Q: How can a small protein grip a mostly helical surface where exposed hydrophobic side chains lie right beside charged ones?

A: It has to cover the nonpolar groups while leaving the charges with partners or with water. That is the problem posed here by the target, a RimJ/RimL family protein N-acetyltransferase from Actinomycetes. The structures are computed, and every change in binding is a prediction rather than a measurement.

Q: The target sequence is: MIIVRPVSLDDADVLLEWRNDPATRAASLSTQPVDRDAHVEWLMRAIADPRRTLYIGELEGTAIGTIRFDAESDTDVEVSLTVAPRQRGKRLAGPLLKAGLALFSGDAAQNQRITARIREENAASRALFTSAGFVELGSADGVLTYALPPREVRTEAPS

The starting design, a 64-residue minibinder, is: MTLREFLEKLLGSPSEANIFIRVLKDMLGSDDLDDIEYRETEDFVYFYKKKDKDESKYVRLPVR

Computed backbone of the complex, before any changes:
Amino acid sequence: MIIVRPVSLDDADVLLEWRNDPATRAASLSTQPVDRDAHVEWLMRAIADPRRTLYIGELEGTAIGTIRFDAESDTDVEVSLTVAPRQRGKRLAGPLLKAGLALFSGDAAQNQRITARIREENAASRALFTSAGFVELGSADGVLTYALPPREVRTEAPS
Amino acid sequence: MTLREFLEKLLGSPSEANIFIRVLKDMLGSDDLDDIEYRETEDFVYFYKKKDKDESKYVRLPVR
Repeated sequence: MIIVRPVSLDDADVLLEWRNDPATRAASLSTQPVDRDAHVEWLMRAIADPRRTLYIGELEGTAIGTIRFDAESDTDVEVSLTVAPRQRGKRLAGPLLKAGLALFSGDAAQNQRITARIREENAASRALFTSAGFVELGSADGVLTYALPPREVRTEAPS
Repeated sequence: MTLREFLEKLLGSPSEANIFIRVLKDMLGSDDLDDIEYRETEDFVYFYKKKDKDESKYVRLPVR
């Protein structure tokens, strides 16, 4: 069972390890490791911002990924998640997303709509978010927008 | 306890406290730690300028 909790500064080194993973760096435009002091400052800014919520997921005491909620407005929050490099391929993204959504719904304003942006060719992510109850709202430039509407804000059609 | 002493205890390191003091001043728009108060809750410590404590502008850290 994956347990999620707020990220703290005690998580800085494990998060730095994930950022400095060779496969992760090869997929980005930067080949140099991230400096630890810069990473710590970035993390402090990320966790200190009241518009951002950053959770870390653990399985049997091992950190396996992060899930982040970024308020885009008073009514919209974007979710994104990352599975730790050494934990990929173990089908952990679904449980991580489910656990993060559960904790976020308990902590956040209930009138916010949670969205995700997914490349249309990414069938795994589309299935992941559909299984979590997200519905596709639309697309632009090859990117799909999925949404999970707020539980208490549901538009009823006149009947 | 001073805000610096509190942060050193909370963060476990003087160097990390110094980094967070810089972050705190920048995010709150303050040049002076004496203008900043904090309030602890079960899940977060909230930081805000003394003149703004009834306003929505704040910075937070998880306590766990």

How do they meet?

A: The binder's second helix lies across the target's Val40, Glu41, Met44 and Arg45. Its third strand and a nearby loop run past the target's Ile47, Ala48 and Pro50. Each new design is built on the best so far, the incumbent, and compared with it.

Q: The binder's Glu16, in the second helix, rests on the target's Met44. What does Glu16Tyr do?

A: Predicted affinity increases greatly, and this design becomes the incumbent. Tyr16 packs against the target's Leu9, Val40 and Met44 and hydrogen-bonds to its Arg36, while the binder's Phe20 and Arg60 gain contact with target Ala48. The ring probably covers a hydrophobic patch that suits a carboxylate poorly, with the hydroxyl serving the polar rim.

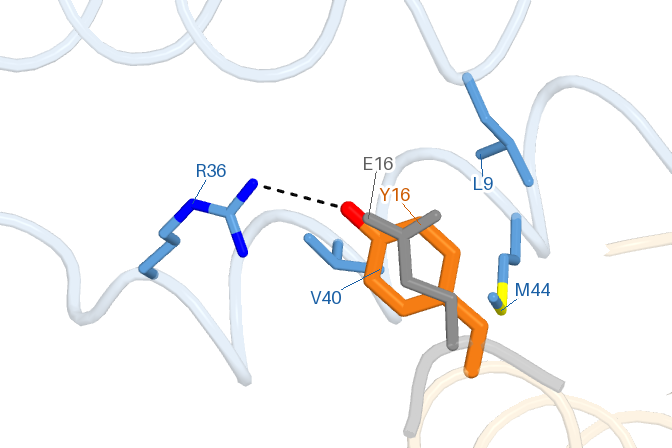
Glu16Tyr, with the old side chain in gray, the new one in orange, and the target's Leu9, Arg36, Val40 and Met44 in blue. Each close-up shows one of several predicted models, with close polar atoms joined by dashes; the text counts only contacts that most of the models share.

Q: With the binder's Tyr16 spanning that patch and bonding to Arg36, what about Tyr16Gln?

A: There is a large decrease in predicted affinity. Gln16 keeps only the Met44 contact. Like glutamate, it seems to lack the broad nonpolar face needed, so removing the charge alone does not reproduce what tyrosine does.

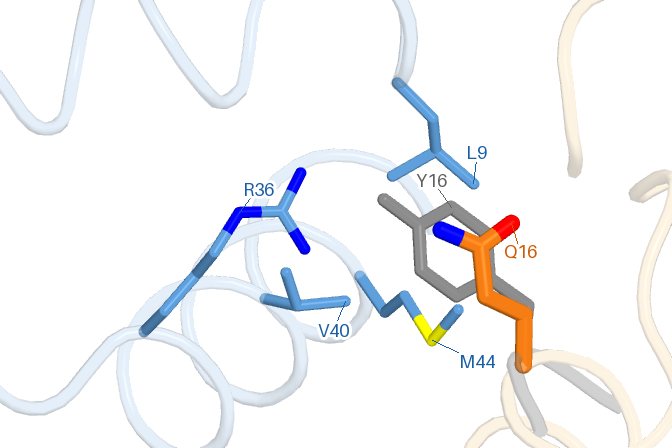
Tyr16Gln beside the target's Leu9, Arg36, Val40 and Met44.

Q: The binder's helical Arg22 forms a salt bridge with target Glu41, and its loop residue Tyr58 lies on target Pro50. How does Arg22Trp/Tyr58Phe fare?

A: Predicted affinity decreases. Trp22 packs on Glu41 but cannot pair with its charge, and Phe58 only grazes Pro50. Either change could be responsible.

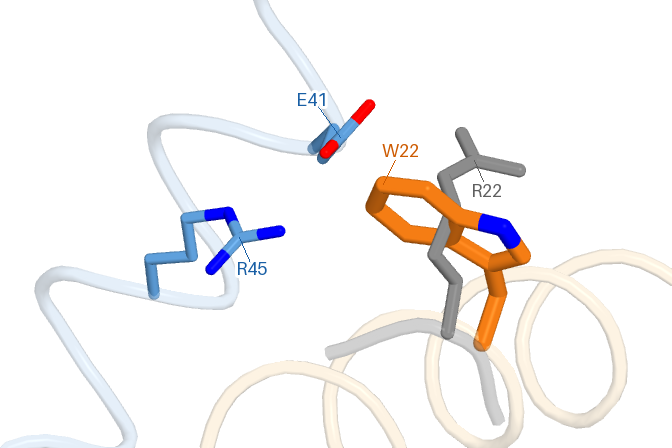
Arg22Trp near the target's Glu41 and Arg45.

Q: In the binder's third strand, Arg60 packs on target Ala48, makes a backbone-to-backbone hydrogen bond with it, and also bonds to the backbone of target Arg52. What follows from Arg60Leu?

A: Predicted affinity decreases sharply. Leu60 hardly reaches Ala48, and the hydrogen bonds disappear. The binder also loses its contacts from Phe20 to Ala48, Met27 to Asp49 and Tyr58 to Pro50, while its Ile19 gains target Asp37 and Val40. Leucine has the same backbone groups as arginine, so the side chain may be what helps hold the strand in place.

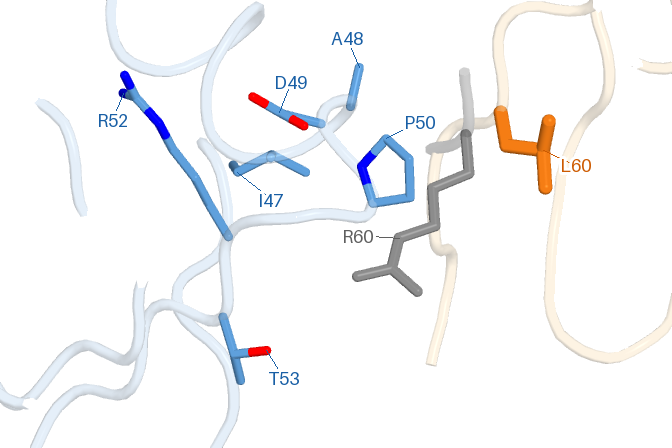
Arg60Leu beside the target's Ile47, Ala48, Asp49, Pro50, Arg52 and Thr53.

Q: Back at the binder's Arg22 and its salt bridge to Glu41, what does Arg22Gln do alone?

A: It decreases predicted affinity. Gln22 finds no lasting partner, and the binder's Arg60 stops packing on Ala48. Both neutral replacements give up the ion pair, which suggests that Glu41 favors a long, positive side chain here.

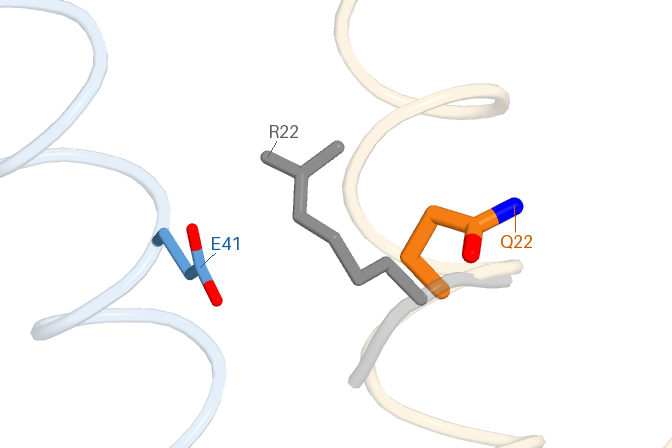
Arg22Gln opposite the target's Glu41.

Q: Further along that helix, the binder's Asp26 forms a salt bridge with target Arg45, and its Met27 touches target Arg45, Ala48 and Asp49. What about Asp26Trp/Met27Phe?

A: The decrease in predicted affinity is large, and no reliable bound arrangement emerges. Adjacent bulky rings might crowd this charged region, but there are no trustworthy contacts to show that or to separate the substitutions.

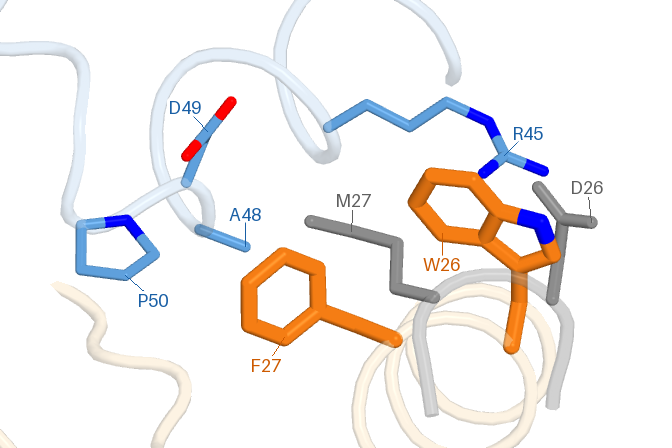
Asp26Trp/Met27Phe near the target's Arg45, Ala48, Asp49 and Pro50.

Q: The binder's Arg60 is hydrogen-bonded to the backbones of Ala48 and Arg52. How does Arg60Tyr compare?

A: Predicted affinity decreases steeply. Tyr60 merely brushes Ala48, without those bonds. The binder's Ile19 gains Asp37 and Val40, its Tyr16 trades packing on Leu9 for Arg36, and its Phe20 and Met27 lose Ala48 and Asp49 respectively. The resemblance to the leucine design suggests that the binder shifts without arginine's flexible, polar side chain.

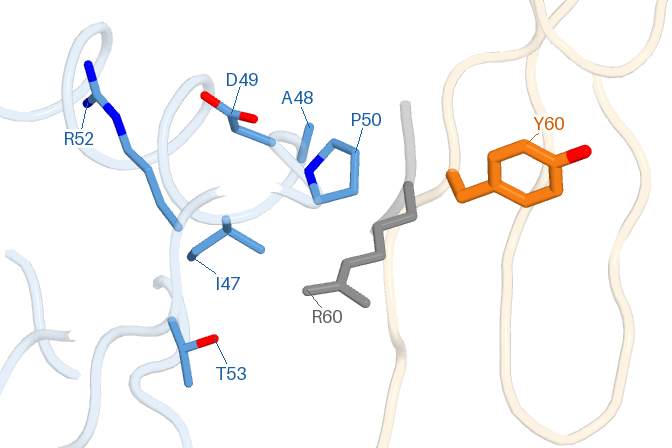
Arg60Tyr alongside the target's Ile47, Ala48, Asp49, Pro50, Arg52 and Thr53.

Q: Leu11, in the binder's first helix, just skims target Leu9. What is the result of Leu11Phe?

A: Predicted affinity decreases. Phe11 packs on the target's Leu9 and Met44, although the binder's Arg60 loses its packing on Ala48. The contacts do not clearly explain the result, and added hydrophobic contact evidently guarantees nothing.

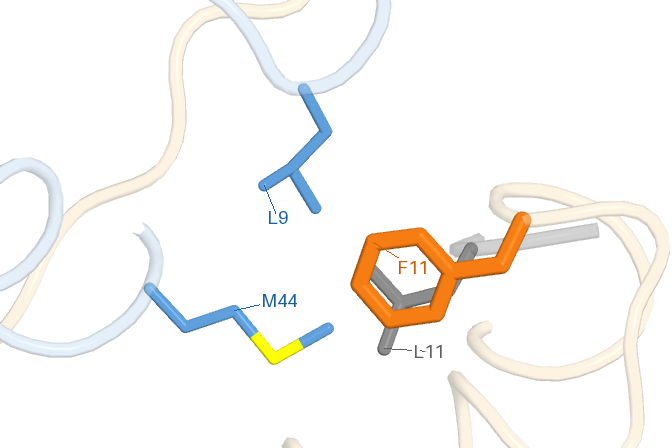
Leu11Phe next to the target's Leu9 and Met44.

Q: The binder's Leu10, in the first helix, has no persistent target contact, and its strand residue Val59 sits on target Ala48. What does Leu10Phe/Val59Leu give?

A: An increase in predicted affinity, so both substitutions enter the incumbent. Phe10 stays clear of the target, Leu59 packs on Ala48, and the binder's Met27 loses its Ala48 contact. Leucine may fit better against the small alanine, or phenylalanine may improve the binder's own packing. Neither substitution is tested alone.

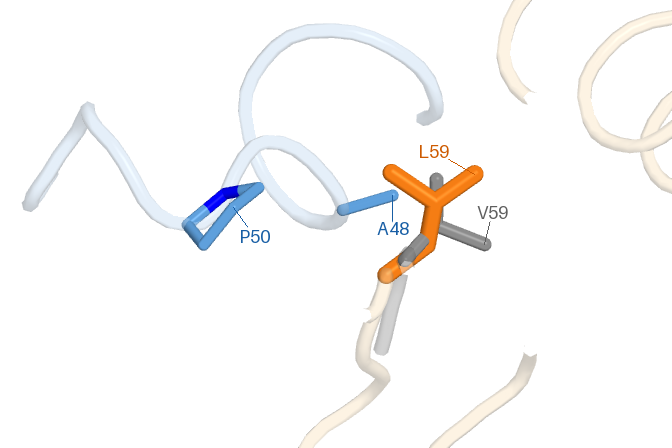
Val59Leu by the target's Ala48 and Pro50.

Q: The binder's loop residue Ser56 lightly touches target Pro50, and its strand residue Pro62 packs on target Ile47. What about Ser56His/Pro62Phe?

A: Predicted affinity is essentially unchanged, and the incumbent stays. His56 makes no stable contact, and Phe62 packs on target Pro6 instead. The binder's Leu61 takes up Ile47, while its Arg60 bonds to the backbones of Ile47 and Asp49. These gains and losses may cancel.

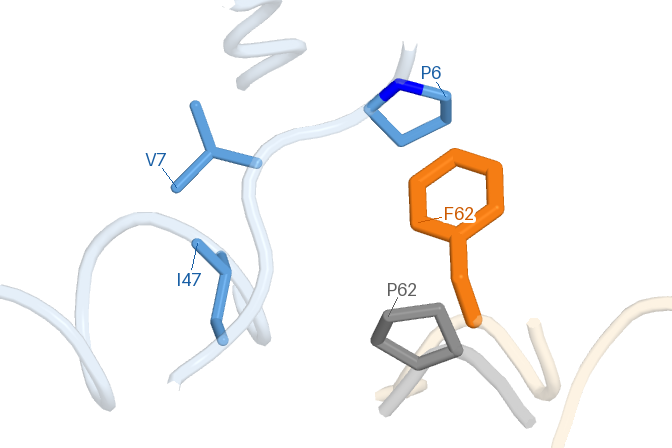
Ser56His/Pro62Phe, shown at position 62 with the target's Pro6, Val7 and Ile47.

Q: The binder's Asp26 both packs against Arg45 and pairs with its charge. What happens with Asp26Gln?

A: Predicted affinity holds about level, so the aspartate stays. Gln26 still packs on Arg45 and hydrogen-bonds to it. A neutral polar partner apparently serves about as well as the salt bridge.

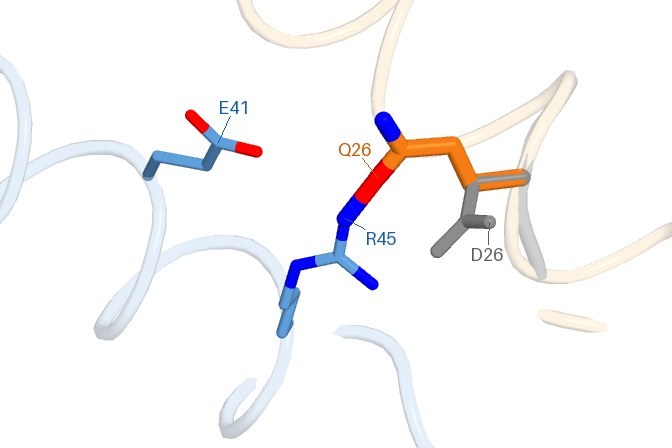
Asp26Gln near the target's Glu41 and Arg45.

Q: Asp26 remains paired with Arg45, and the binder's loop residue Ser30 has no regular target contact. How does Asp26Lys/Ser30Thr fare?

A: Predicted affinity increases, making this the incumbent. Lys26 forms a salt bridge with target Glu41, while Thr30 remains out of contact. The binder's Ile19 gains Val40 and its Leu61 gains Ala48, though its Arg60 releases the Arg52 backbone. More positive charge beside Glu41 is a plausible reason, but a contribution from threonine cannot be excluded.

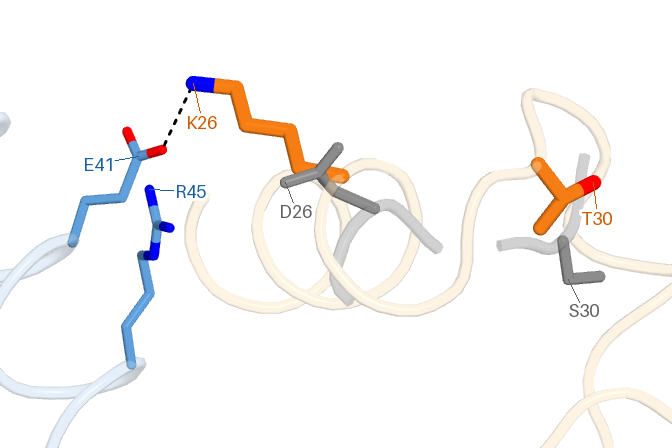
Asp26Lys/Ser30Thr with the target's Glu41 and Arg45.

Q: The binder's Tyr16 covers Leu9, Val40 and Met44 and bonds to Arg36, while Val23, in the same helix, packs on target Arg45. What does Tyr16Arg/Val23Leu do?

A: Predicted affinity decreases greatly, and the binder has no dependable placement. Arginine would bring a positive charge to a hydrophobic patch beside Arg36, and leucine might crowd Arg45. Both explanations are conjecture.

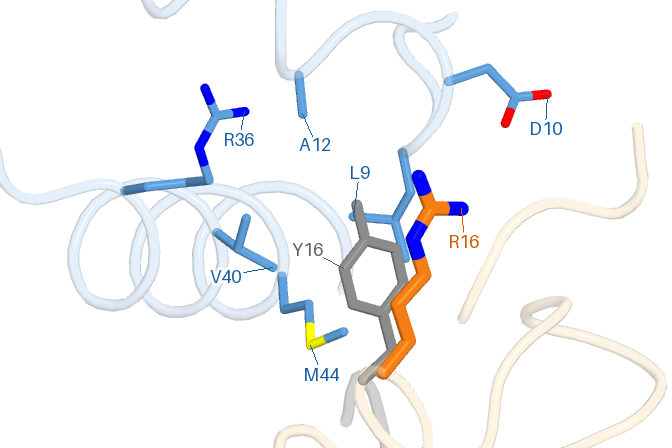
Tyr16Arg near the target's Leu9, Asp10, Ala12, Arg36, Val40 and Met44.

Q: The binder's helical Phe20 packs on target Met44 and Ala48, and its strand residue Leu61 also meets Ala48. What about Phe20His/Leu61Asp?

A: A large decrease in predicted affinity follows, with the complex left uncertain. Both substitutions put polar groups where hydrophobic ones meet nonpolar surface, which probably makes burial costly. Their shares of the loss are unknown.

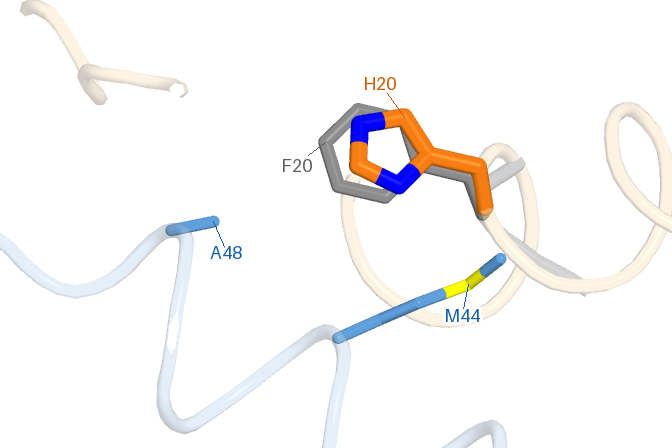
Phe20His, with the variant laid onto the earlier design's pose beside the target's Met44 and Ala48.

Q: In the binder's second helix, Ile19 touches target Val40, Glu41 and Met44, and Lys26 pairs with Glu41. What comes of Ile19Leu/Lys26Met?

A: Predicted affinity decreases. Leu19 keeps Val40 and Met44 but loses Glu41, and Met26 packs on Arg45 with no salt bridge. Elsewhere, the binder's Tyr58 and Leu61 lose their contacts, while its Val23 and Arg60 gain some. Weaker engagement of Glu41 may be the cause, and both substitutions contribute to that.

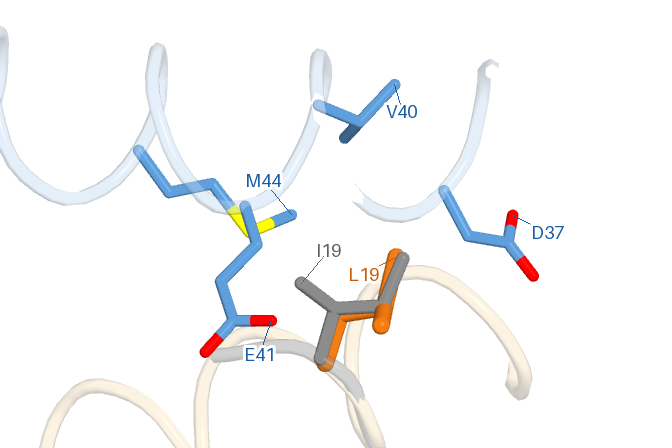
Ile19Leu against the target's Asp37, Val40, Glu41 and Met44.

Q: With the binder's Phe20 on Met44 and Ala48, and its Tyr58 on Pro50, how does Phe20Tyr/Tyr58Asp turn out?

A: Predicted affinity decreases by a wide margin. Tyr20 retains the same partners, but Asp58 only skims Ala48 and Pro50. The binder's Leu61 loses Ala48, while its Arg60 regains packing there and the bond to Arg52. Losing the ring against proline is a likely cost, though the added hydroxyl at position 20 could also matter.

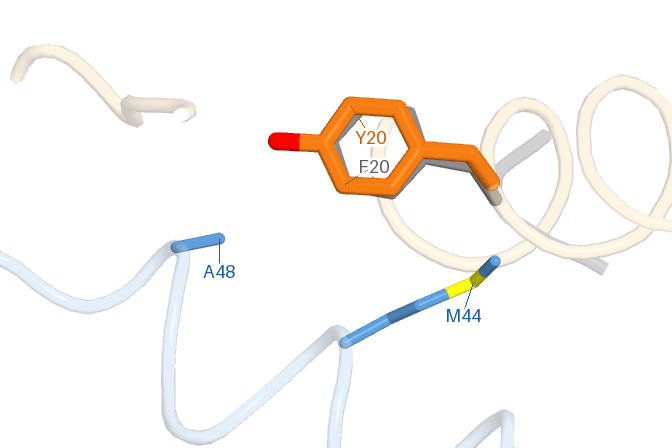
Phe20Tyr beside the target's Met44 and Ala48.

Q: The binder's Tyr16 combines packing with its Arg36 hydrogen bond, and the terminal Arg64 forms a salt bridge with target Asp10. What does Tyr16Phe/Arg64His do?

A: It brings a large decrease in predicted affinity, and the binder's position cannot be modelled with confidence. Phenylalanine lacks the hydroxyl, and histidine is mostly uncharged at neutral pH. Either polar link may be important, so this does not establish that the hydroxyl is essential.

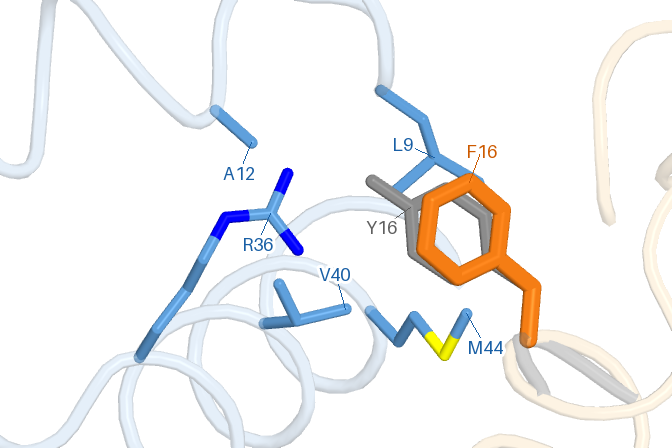
Tyr16Phe, with the variant laid onto the earlier design's pose near the target's Leu9, Ala12, Arg36, Val40 and Met44.

Q: The binder's Met27 packs on target Asp49, and its Leu59 on target Ala48. What about Met27Glu/Leu59Glu?

A: Predicted affinity decreases heavily. Glu27 forms a salt bridge with target Arg45, but Glu59 scarcely meets Ala48, and the binder's Leu61 loses that contact. The new ion pair probably cannot repay the lost packing and the added negative charge near Asp49.

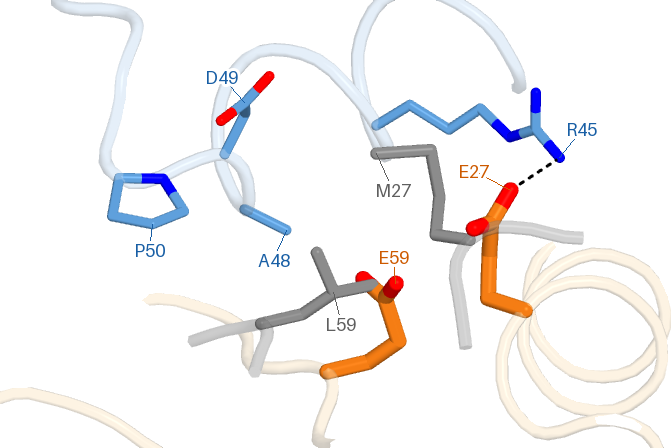
Met27Glu/Leu59Glu near the target's Arg45, Ala48, Asp49 and Pro50.

Q: Which design is best overall?

A: The one carrying Leu10Phe/Glu16Tyr/Asp26Lys/Ser30Thr/Val59Leu. Its predicted affinity is far above the starting design's, and its interface is modelled confidently.

Its sequence is: MTLREFLEKFLGSPSYANIFIRVLKKMLGTDDLDDIEYRETEDFVYFYKKKDKDESKYLRLPVR

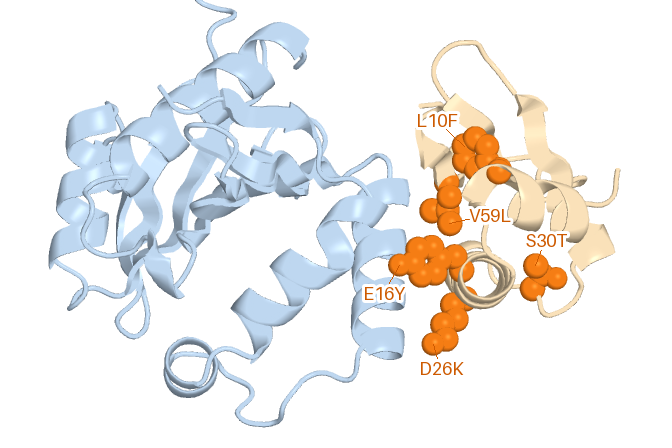
The whole final complex, with the target in pale blue, the binder in pale orange, and side chains that differ from the start as orange spheres.

Q: What does this target want from a binder?

A: The predictions favor tyrosine at binder position 16, covering the target's Leu9, Val40 and Met44 and hydrogen-bonding to Arg36. They also favor arginine at 60, whose backbone bonds to target Ala48, and a positive side chain at 22 facing target Glu41. Single substitutions support each of these preferences.

Paired substitutions give less certain support to the rest. The binder's Ile19, Phe20, Leu59 and Leu61 supply hydrophobic packing along the target's surface from Val40 to Ala48, with Val23 on Arg45, Met27 on Asp49 and Tyr58 on Pro50. At the edges, the binder's Lys26 pairs with Glu41 and its Arg64 with Asp10.

The predictions disfavor acidic or polar replacements for the binder's hydrophobic residues around Met44, Ala48 and Pro50, adjacent bulky rings at 26 and 27, and new contacts that come at the expense of the strand's fit against Ala48.